Designing a minibinder for an archaeal Fe-S hydro-lyase domain protein

The target is an archaeal Fe-S hydro-lyase tartrate dehydratase beta-type catalytic domain-containing protein.

Target sequence: MDEREVSELRAGDVVKVTGEIVTARDKAYARALKILRSGKKLPLNLERAVVYHCGPLAEKNEKGWRIISAGPTTSARMDDMQVEFVRLTGVKALIGKGGVREEVARELSSLGCVYLAFTGGAGVLAARAVKRVSKVFWLELGEAEAVWVLKVEKFGPLIVGVDALGGNLYRR

Starting binder: MVPIILDGYILHIDSKYYRKLIKDVRKKKLKGRKFKSPNGPIIKYKLIDNILTLEYSNGTTRTIIIE

Backbone model:
């Protein structure tokens, strides 16, 4: 496995993200892994991407898609998938809520992937940071399960829950 | 918060690591080995105006906009 570029973020740091983030949860993770395990490529390049555990509520009009709601999905639901997903894609950051189990945190950290979290319901208004939808993939999985590419500005605040240096706020 | 440009993102970070790093840069006393990183030590840095560029031993670069 090739060495991945790693973040200098530290557990306990507070972060806001500006750039493109990609949503994925249960069905998108499962489909992506099936494709990658077969040696095939995903429809988008996730190397060094930021993936957000989220099932957005979206509305389509004549101008395209608008995100109505973009609150986080509990990251532990993906605990059995997210390490392999990161290993095969090169994703550098996961955003969610509720943390990940300790074994997952250690493996993500060893892969150079950090975990960022909304805390205390702070993600209720996350859609306000979404400025536009750049692309969407796999709408046939259901809108909430699709892969949305979102342009965000100052998305957060997020707390670094797992860093790439062994820091882990969810330990015990 | 300190804005950091990283792989096509702007990260606005509240971090003791970056605050200490910037303080040492301003005093012209940065010792890269003191700033532990998954990318190895900082081996090169340059401050031009308010733009700080870092290079780590694994070839990773970072750009920090400081006041």
């Amino acid at each position: 496995m090739d060495e991945r570029e790693v973040s200098e973020l530290r557990a306990g740091d507070v972060v806001k993200v500006t750039g493109e983030i990609v949503t994925a949860r249960d069905k998108a993770y499962a489909r992506a892994l099936k494709i990658l395990r077969s040696g095939k490529k995903l429809p988008l390049n996730l190397e060094r991407a930021v993936v957000y555990h989220c099932g957005p509520l979206a509305e389509k009009n004549e101008k395209g898609w608008r995100i109505i709601s973009a609150g986080p999905t509990t990251s532990a639901r993906m605990d059995d998938m997210q390490v392999e997903f990161v290993r095969l894609t090169g994703v550098k950051a996961l955003i969610g809520k509720g943390g990940v189990r300790e074994e997952v945190a250690r493996e993500l950290s060893s892969l150079g992937c950090v975990y960022l979290a909304f805390t205390g319901g702070a993600g209720v208004l996350a859609a306000r940071a979404v400025k536009r939808v750049s692309k969407v993939f796999w709408l046939e999985l259901g809108e909430a399960e699709a892969v949305w590419v979102l342009k965000v500005e100052k998305f957060g605040p997020l707390i670094v829950g797992v860093d790439a240096l062994g820091g882990n706020l969810y330990r015990r | 918060m300190v804005p950091i440009i990283l792989d096509g993102y702007i990260l606005h970070i509240d971090s003791k690591y970056y605050r200490k790093l910037i303080k040492d840069v301003r005093k012209k006393k940065l010792k890269g080995r003191k700033f532990k990183s998954p990318n190895g030590p900082i081996i090169k840095y340059k401050l031009i105006d308010n733009i700080l560029t870092l290079e780590y031993s694994n070839g990773t670069t970072r750009t920090i906009i400081i006041e």

All structures and binding outcomes here are computed predictions, and none has been checked by experiment.

In the presence of K27L, predicted binding to the target appears essentially unaffected. This position in the binder's first helix makes no steady target contact as lysine or leucine. Binder Leu6 gains a backbone hydrogen bond to target Lys92, but the starting design remains the running best.

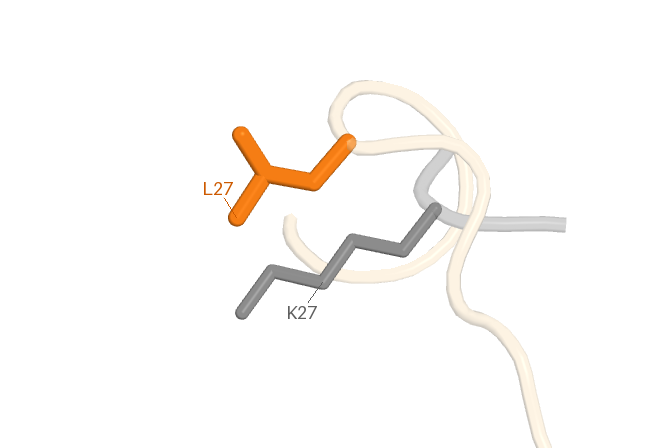
K27L, with the old side chain gray and the new one orange; target residues, blue in close-ups, are too distant to appear. In every panel, a dashed line is a polar contact in that particular model; the text counts only contacts that most of the models share.

Engineered into the running best, P38F roughly preserves predicted binding. The binder's loop proline rests against target Val6 and Leu165, whereas phenylalanine lies against target Arg4 and Ser7. This looks like an even trade, and the change is not kept.

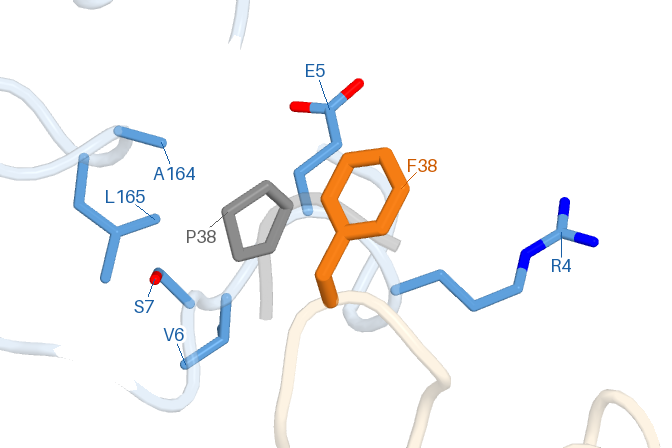
P38F with target Arg4, Val6, Ser7 and Leu165.

Swapping in Y9K and P38D is predicted to leave a far weaker binder, with no reliable placement on the target. Binder Tyr9, in strand 2, had covered target Val17, Gly19, Glu20 and Val50 and made backbone-directed hydrogen bonds there. Both changes put charge against largely nonpolar surface, so either could be responsible.

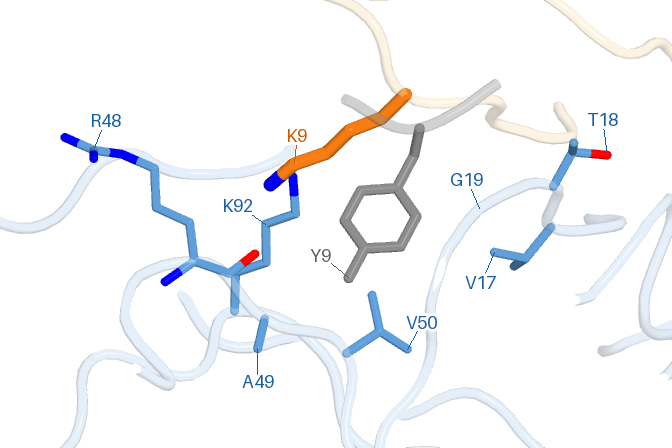
Y9K laid onto the earlier pose, with target Val17, Gly19 and Val50.

Consider I13T. Relative to the running best, predicted affinity is raised. In binder strand 2, isoleucine touched target Leu9; threonine instead contacts target Val15 and hydrogen-bonds to the backbone of Val14. It probably helps by adding a hydroxyl while retaining the branched shape that suits a strand. This variant becomes the running best.

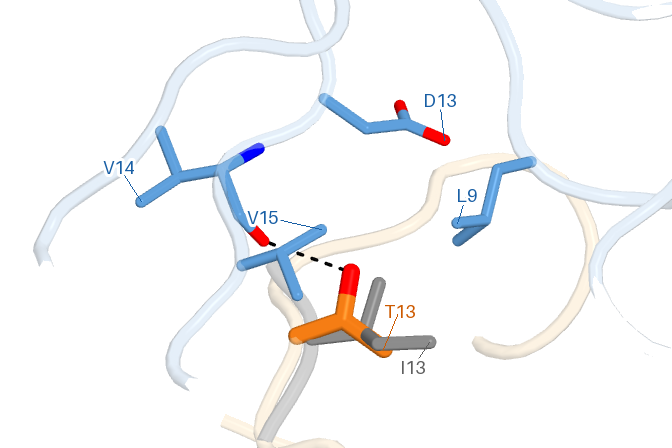
I13T with target Leu9, Val14 and Val15.

If you make P3E and D49S in this binder, predicted binding goes up. Neither position, in strand 1 and a loop respectively, steadily touches the target before or after. Binder His12 and Ser15 gain hydrogen bonds to target Thr18 and Asp13, but other contacts disappear, so the cause is unclear. Both changes are carried forward.

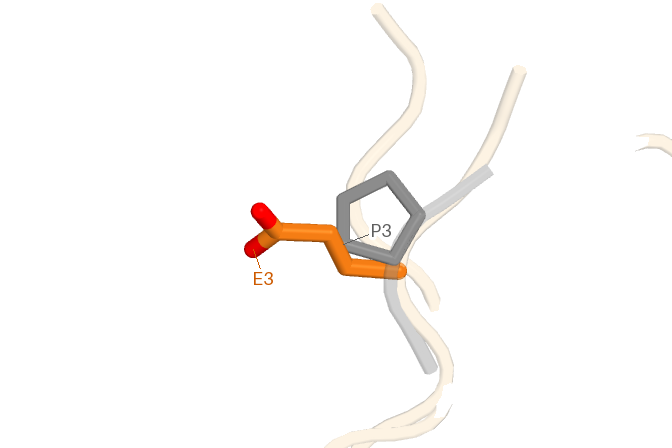
P3E, with no target residue near enough to draw.

With I48T present, modelled binding appears about the same. Neither isoleucine nor threonine engages the target from this spot in binder strand 3, which fits the result. The running best keeps Ile48.

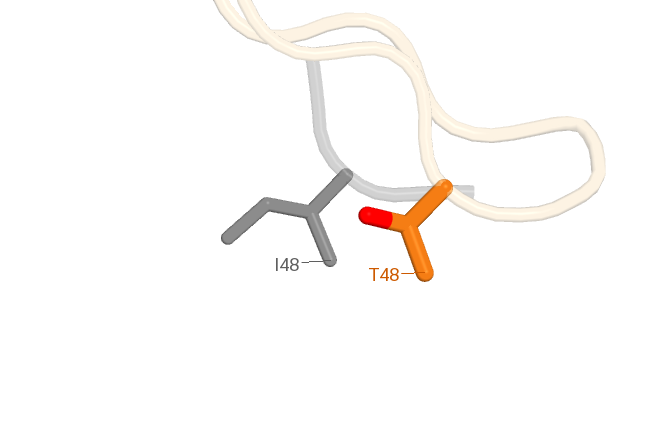
I48T, with no target residue in range.

Built into the running best, D14G and Y56I greatly loosen predicted binding. Binder loop position 14 only grazes target Val14 either way. In strand 4, binder Tyr56 lay against target Glu8, which isoleucine hardly reaches, and binder Ser37 loses its hydrogen bond to that glutamate. The missing ring, glycine's flexibility or both may be at fault, and neither change stays.

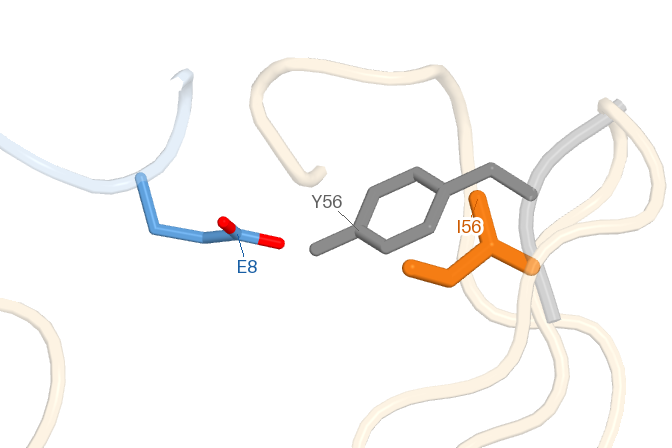
Y56I with target Glu8.

Swapping in K16R is expected to leave an about equally good binder. Both side chains are positive, yet from binder helix 1 each merely brushes target Asp13. Lys16 stays.

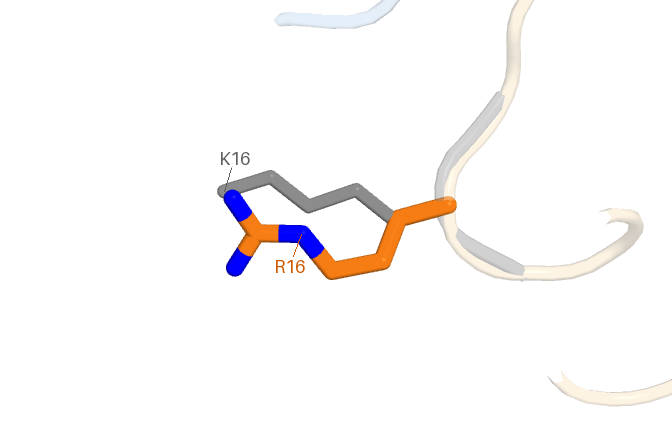
K16R, with no target residue close enough to show.

Consider T13N together with R62A. Predicted affinity is sharply lowered, and no dependable bound structure emerges. The pair removes both the binder threonine that engaged target Val14 and Val15 and the strand 5 arginine that formed a salt bridge with target Glu8. This variant alone cannot separate the two losses.

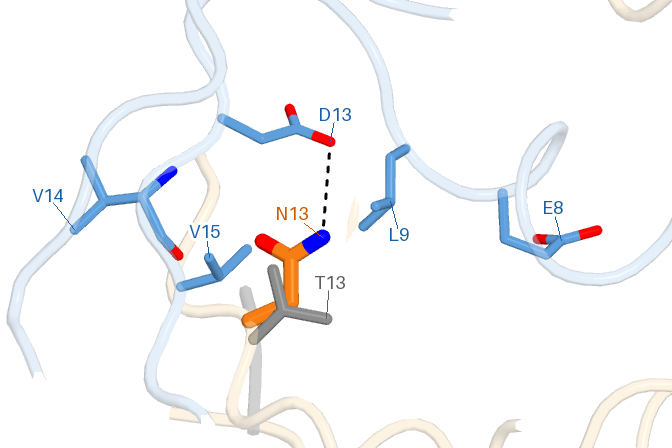
T13N with target Asp13, Val14 and Val15.

If you make R62A alone in the running best, predicted binding goes far down. Alanine has neither the reach nor the charge to pair with target Glu8, and it makes no steady contact. This loss could account for the preceding result, leaving the effect of T13N unknown.

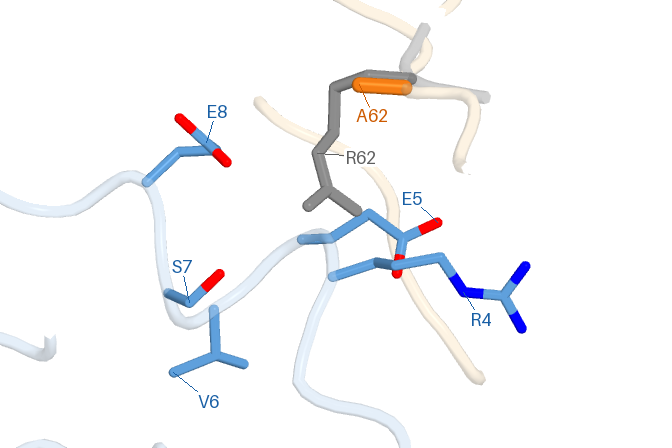
R62A with the target stretch from Arg4 to Glu8.

In the presence of S15H, predicted binding appears greatly diminished. The binder's loop serine had hydrogen-bonded to target Asp13. A ring may be too bulky here, though the variant cannot be placed with enough confidence to show a clash.

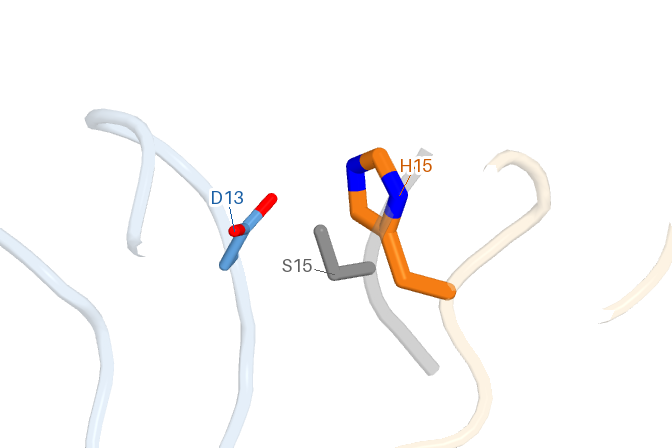
S15H with target Asp13.

Engineered into the running best, L11Y and Y18R severely loosen modelled binding. In binder strand 2, Leu11 touched target Val17, and tyrosine adds target Leu9 and Val15. In helix 1, binder Tyr18 lay against target Glu8, while arginine bonds to the target backbone at Val6 and Glu8 and pairs with Asp13. However, the binder shifts, and its Lys36 and Ser37 lose hydrogen bonds to target Arg10 and Glu8. The new contacts seem to come at the expense of the overall fit.

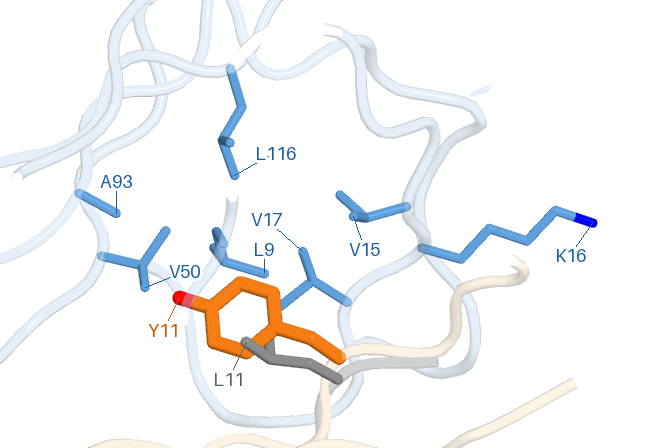
L11Y with target Leu9, Val15 and Val17.

Swapping in H12D is predicted to give a much weaker binder, with no trustworthy bound arrangement. Binder His12, in strand 2, paired backbones with target Lys16, hydrogen-bonded to Thr18 and lay against Lys16, Thr18 and Lys154. Aspartate might look attractive beside lysines, but its charge apparently cannot replace the ring, and it is also a poor strand former.

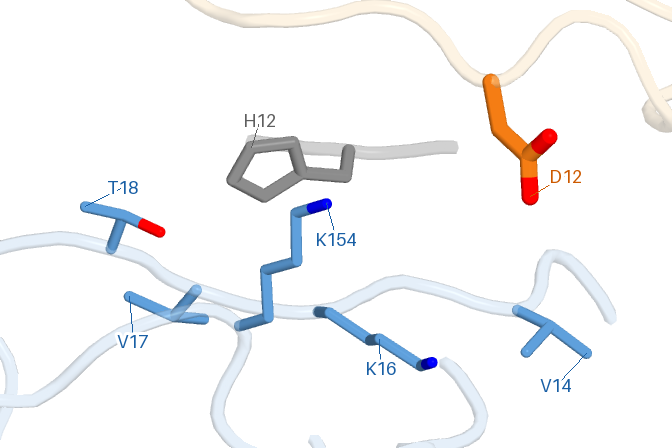
H12D laid onto the earlier pose, with target Lys16, Thr18 and Lys154.

Consider K36W with Y56R. Relative to the running best, computed affinity is lowered. The binder loop loses its backbone hydrogen bond from position 36 to target Arg10, and tryptophan only skims target Arg10 and Leu165. Binder Arg56 replaces ring packing with a salt bridge to target Glu8, but that evidently does not rescue the pair.

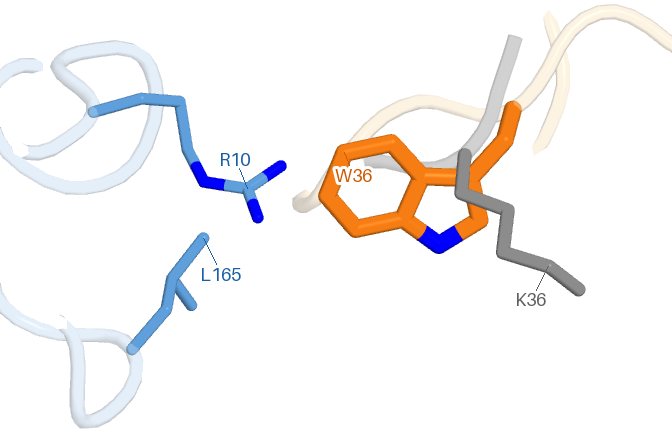
K36W with target Arg10 and Leu165, the old binder laid onto the new pose.

If you make L6Y and N39H, predicted binding goes down. In binder strand 1, Leu6 scarcely met target Glu5, whereas tyrosine reaches target Val6, Ser7 and Lys92. At binder loop position 39, histidine keeps the hydrogen bond to target Glu8, adds packing and bonds to the backbone of target Val6 instead of Arg4. Binder Ser37 loses its bond to target Glu8, which may outweigh these gains.

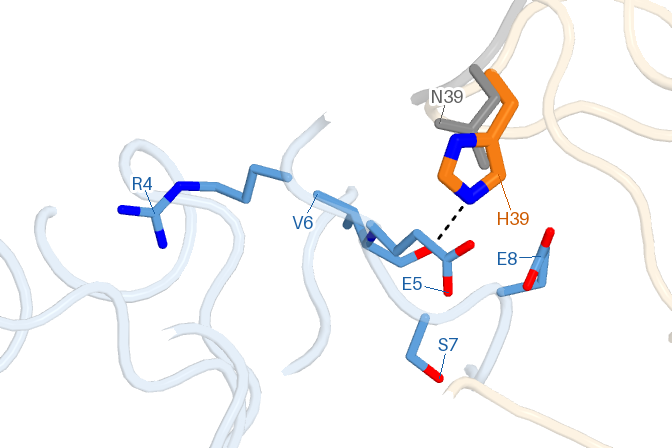
N39H with target Arg4, Glu5, Val6 and Glu8.

With R62F present, modelled binding appears much diminished. Phenylalanine lies against target Glu5 and Glu8 but cannot form the arginine's salt bridge. Bulk alone seems a poor answer to this acidic patch.

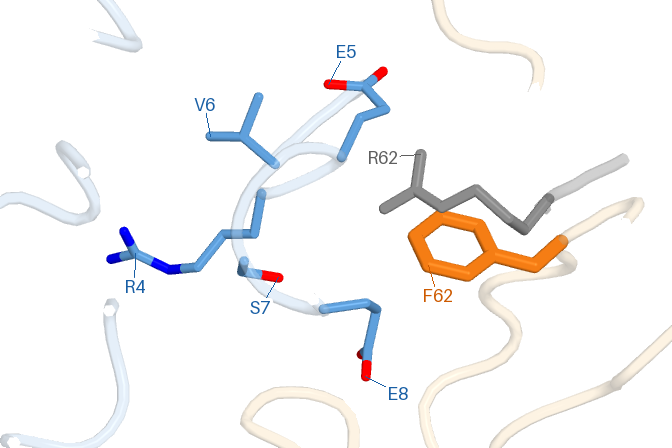
R62F with target Glu5 and Glu8.

Introduced into the running best, P38L tightens predicted binding. Leucine retains the loop's contacts with target Ser7 and Leu165 and adds a backbone hydrogen bond to Ser7, plausibly through the amide hydrogen that proline lacks. Binder Asp14 and Lys16 also gain hydrogen bonds to the target. Phenylalanine has that amide too and brought no gain in the starting design, so side chain shape or the intervening changes probably matter. P38L is carried forward.

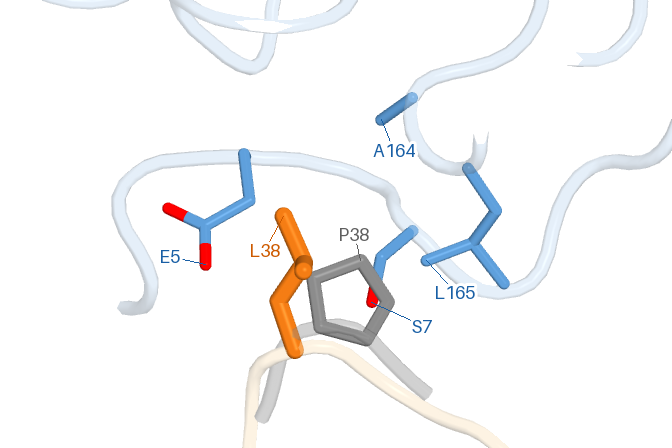
P38L with target Ser7, Ala164 and Leu165.

Swapping in I10N is expected to leave a weaker binder. This strand 2 position keeps its backbone pairing with target Thr18, but binder Tyr9 and Asp14 lose hydrogen bonds to target Glu20 and Val14, even as binder Gly8 gains one to Glu20. Asparagine may support the strand less well than isoleucine.

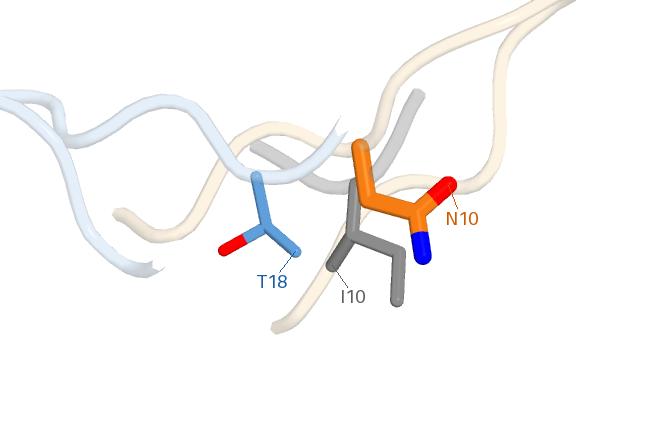
I10N with target Thr18.

Consider R62T. Against the running best, predicted affinity is greatly lowered. Threonine makes no lasting target contact, and the salt bridge to target Glu8 disappears. Alanine and phenylalanine share that loss, making it the likeliest explanation.

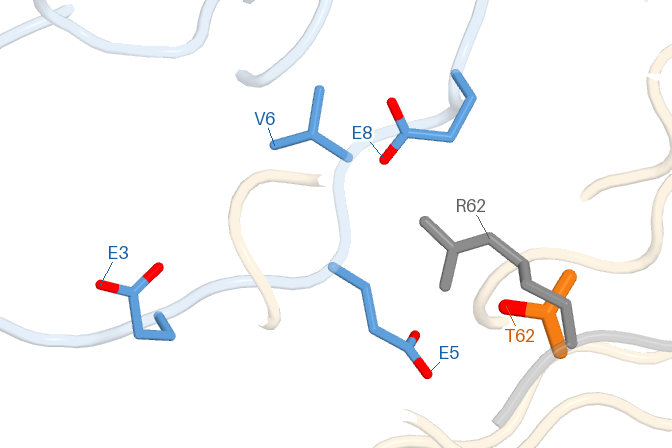
R62T with target Glu3, Glu5, Val6 and Glu8.

The best design overall carries P3E, I13T, P38L and D49S. Its interface is modelled with confidence, and it is predicted to bind far better than the start.

Final binder: MVEIILDGYILHTDSKYYRKLIKDVRKKKLKGRKFKSLNGPIIKYKLISNILTLEYSNGTTRTIIIE

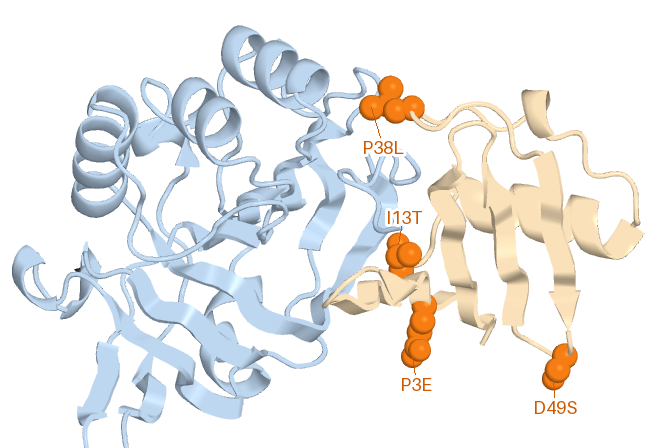
The final complex, with the target pale blue, the binder pale orange and side chains that differ from the start as orange spheres.

For this target, the predictions favor a binder strand that pairs with the target backbone from Val14 to Thr18. Along that binder strand, they favor tyrosine at 9, a strand-forming isoleucine at 10, histidine at 12 and a small, branched hydroxyl side chain at 13, with leucine at 11 against target Leu9 and Val17. The case for binder Tyr9 and Leu11 rests on their contacts and on paired changes.

They also favor surrounding target Glu8, with the positive charge of binder Arg62, hydrogen bonds from binder Ser37 and Asn39, and the rings of binder Tyr17, Tyr18 and Tyr56. Nearby, leucine at binder position 38 suits target Ser7 and Leu165. In the binder, the predictions argue against removing Arg62, putting aspartate at 12 or histidine at 15, and adding large side chains that gain contacts while disturbing the hydrogen bonds to target Glu8 and Arg10.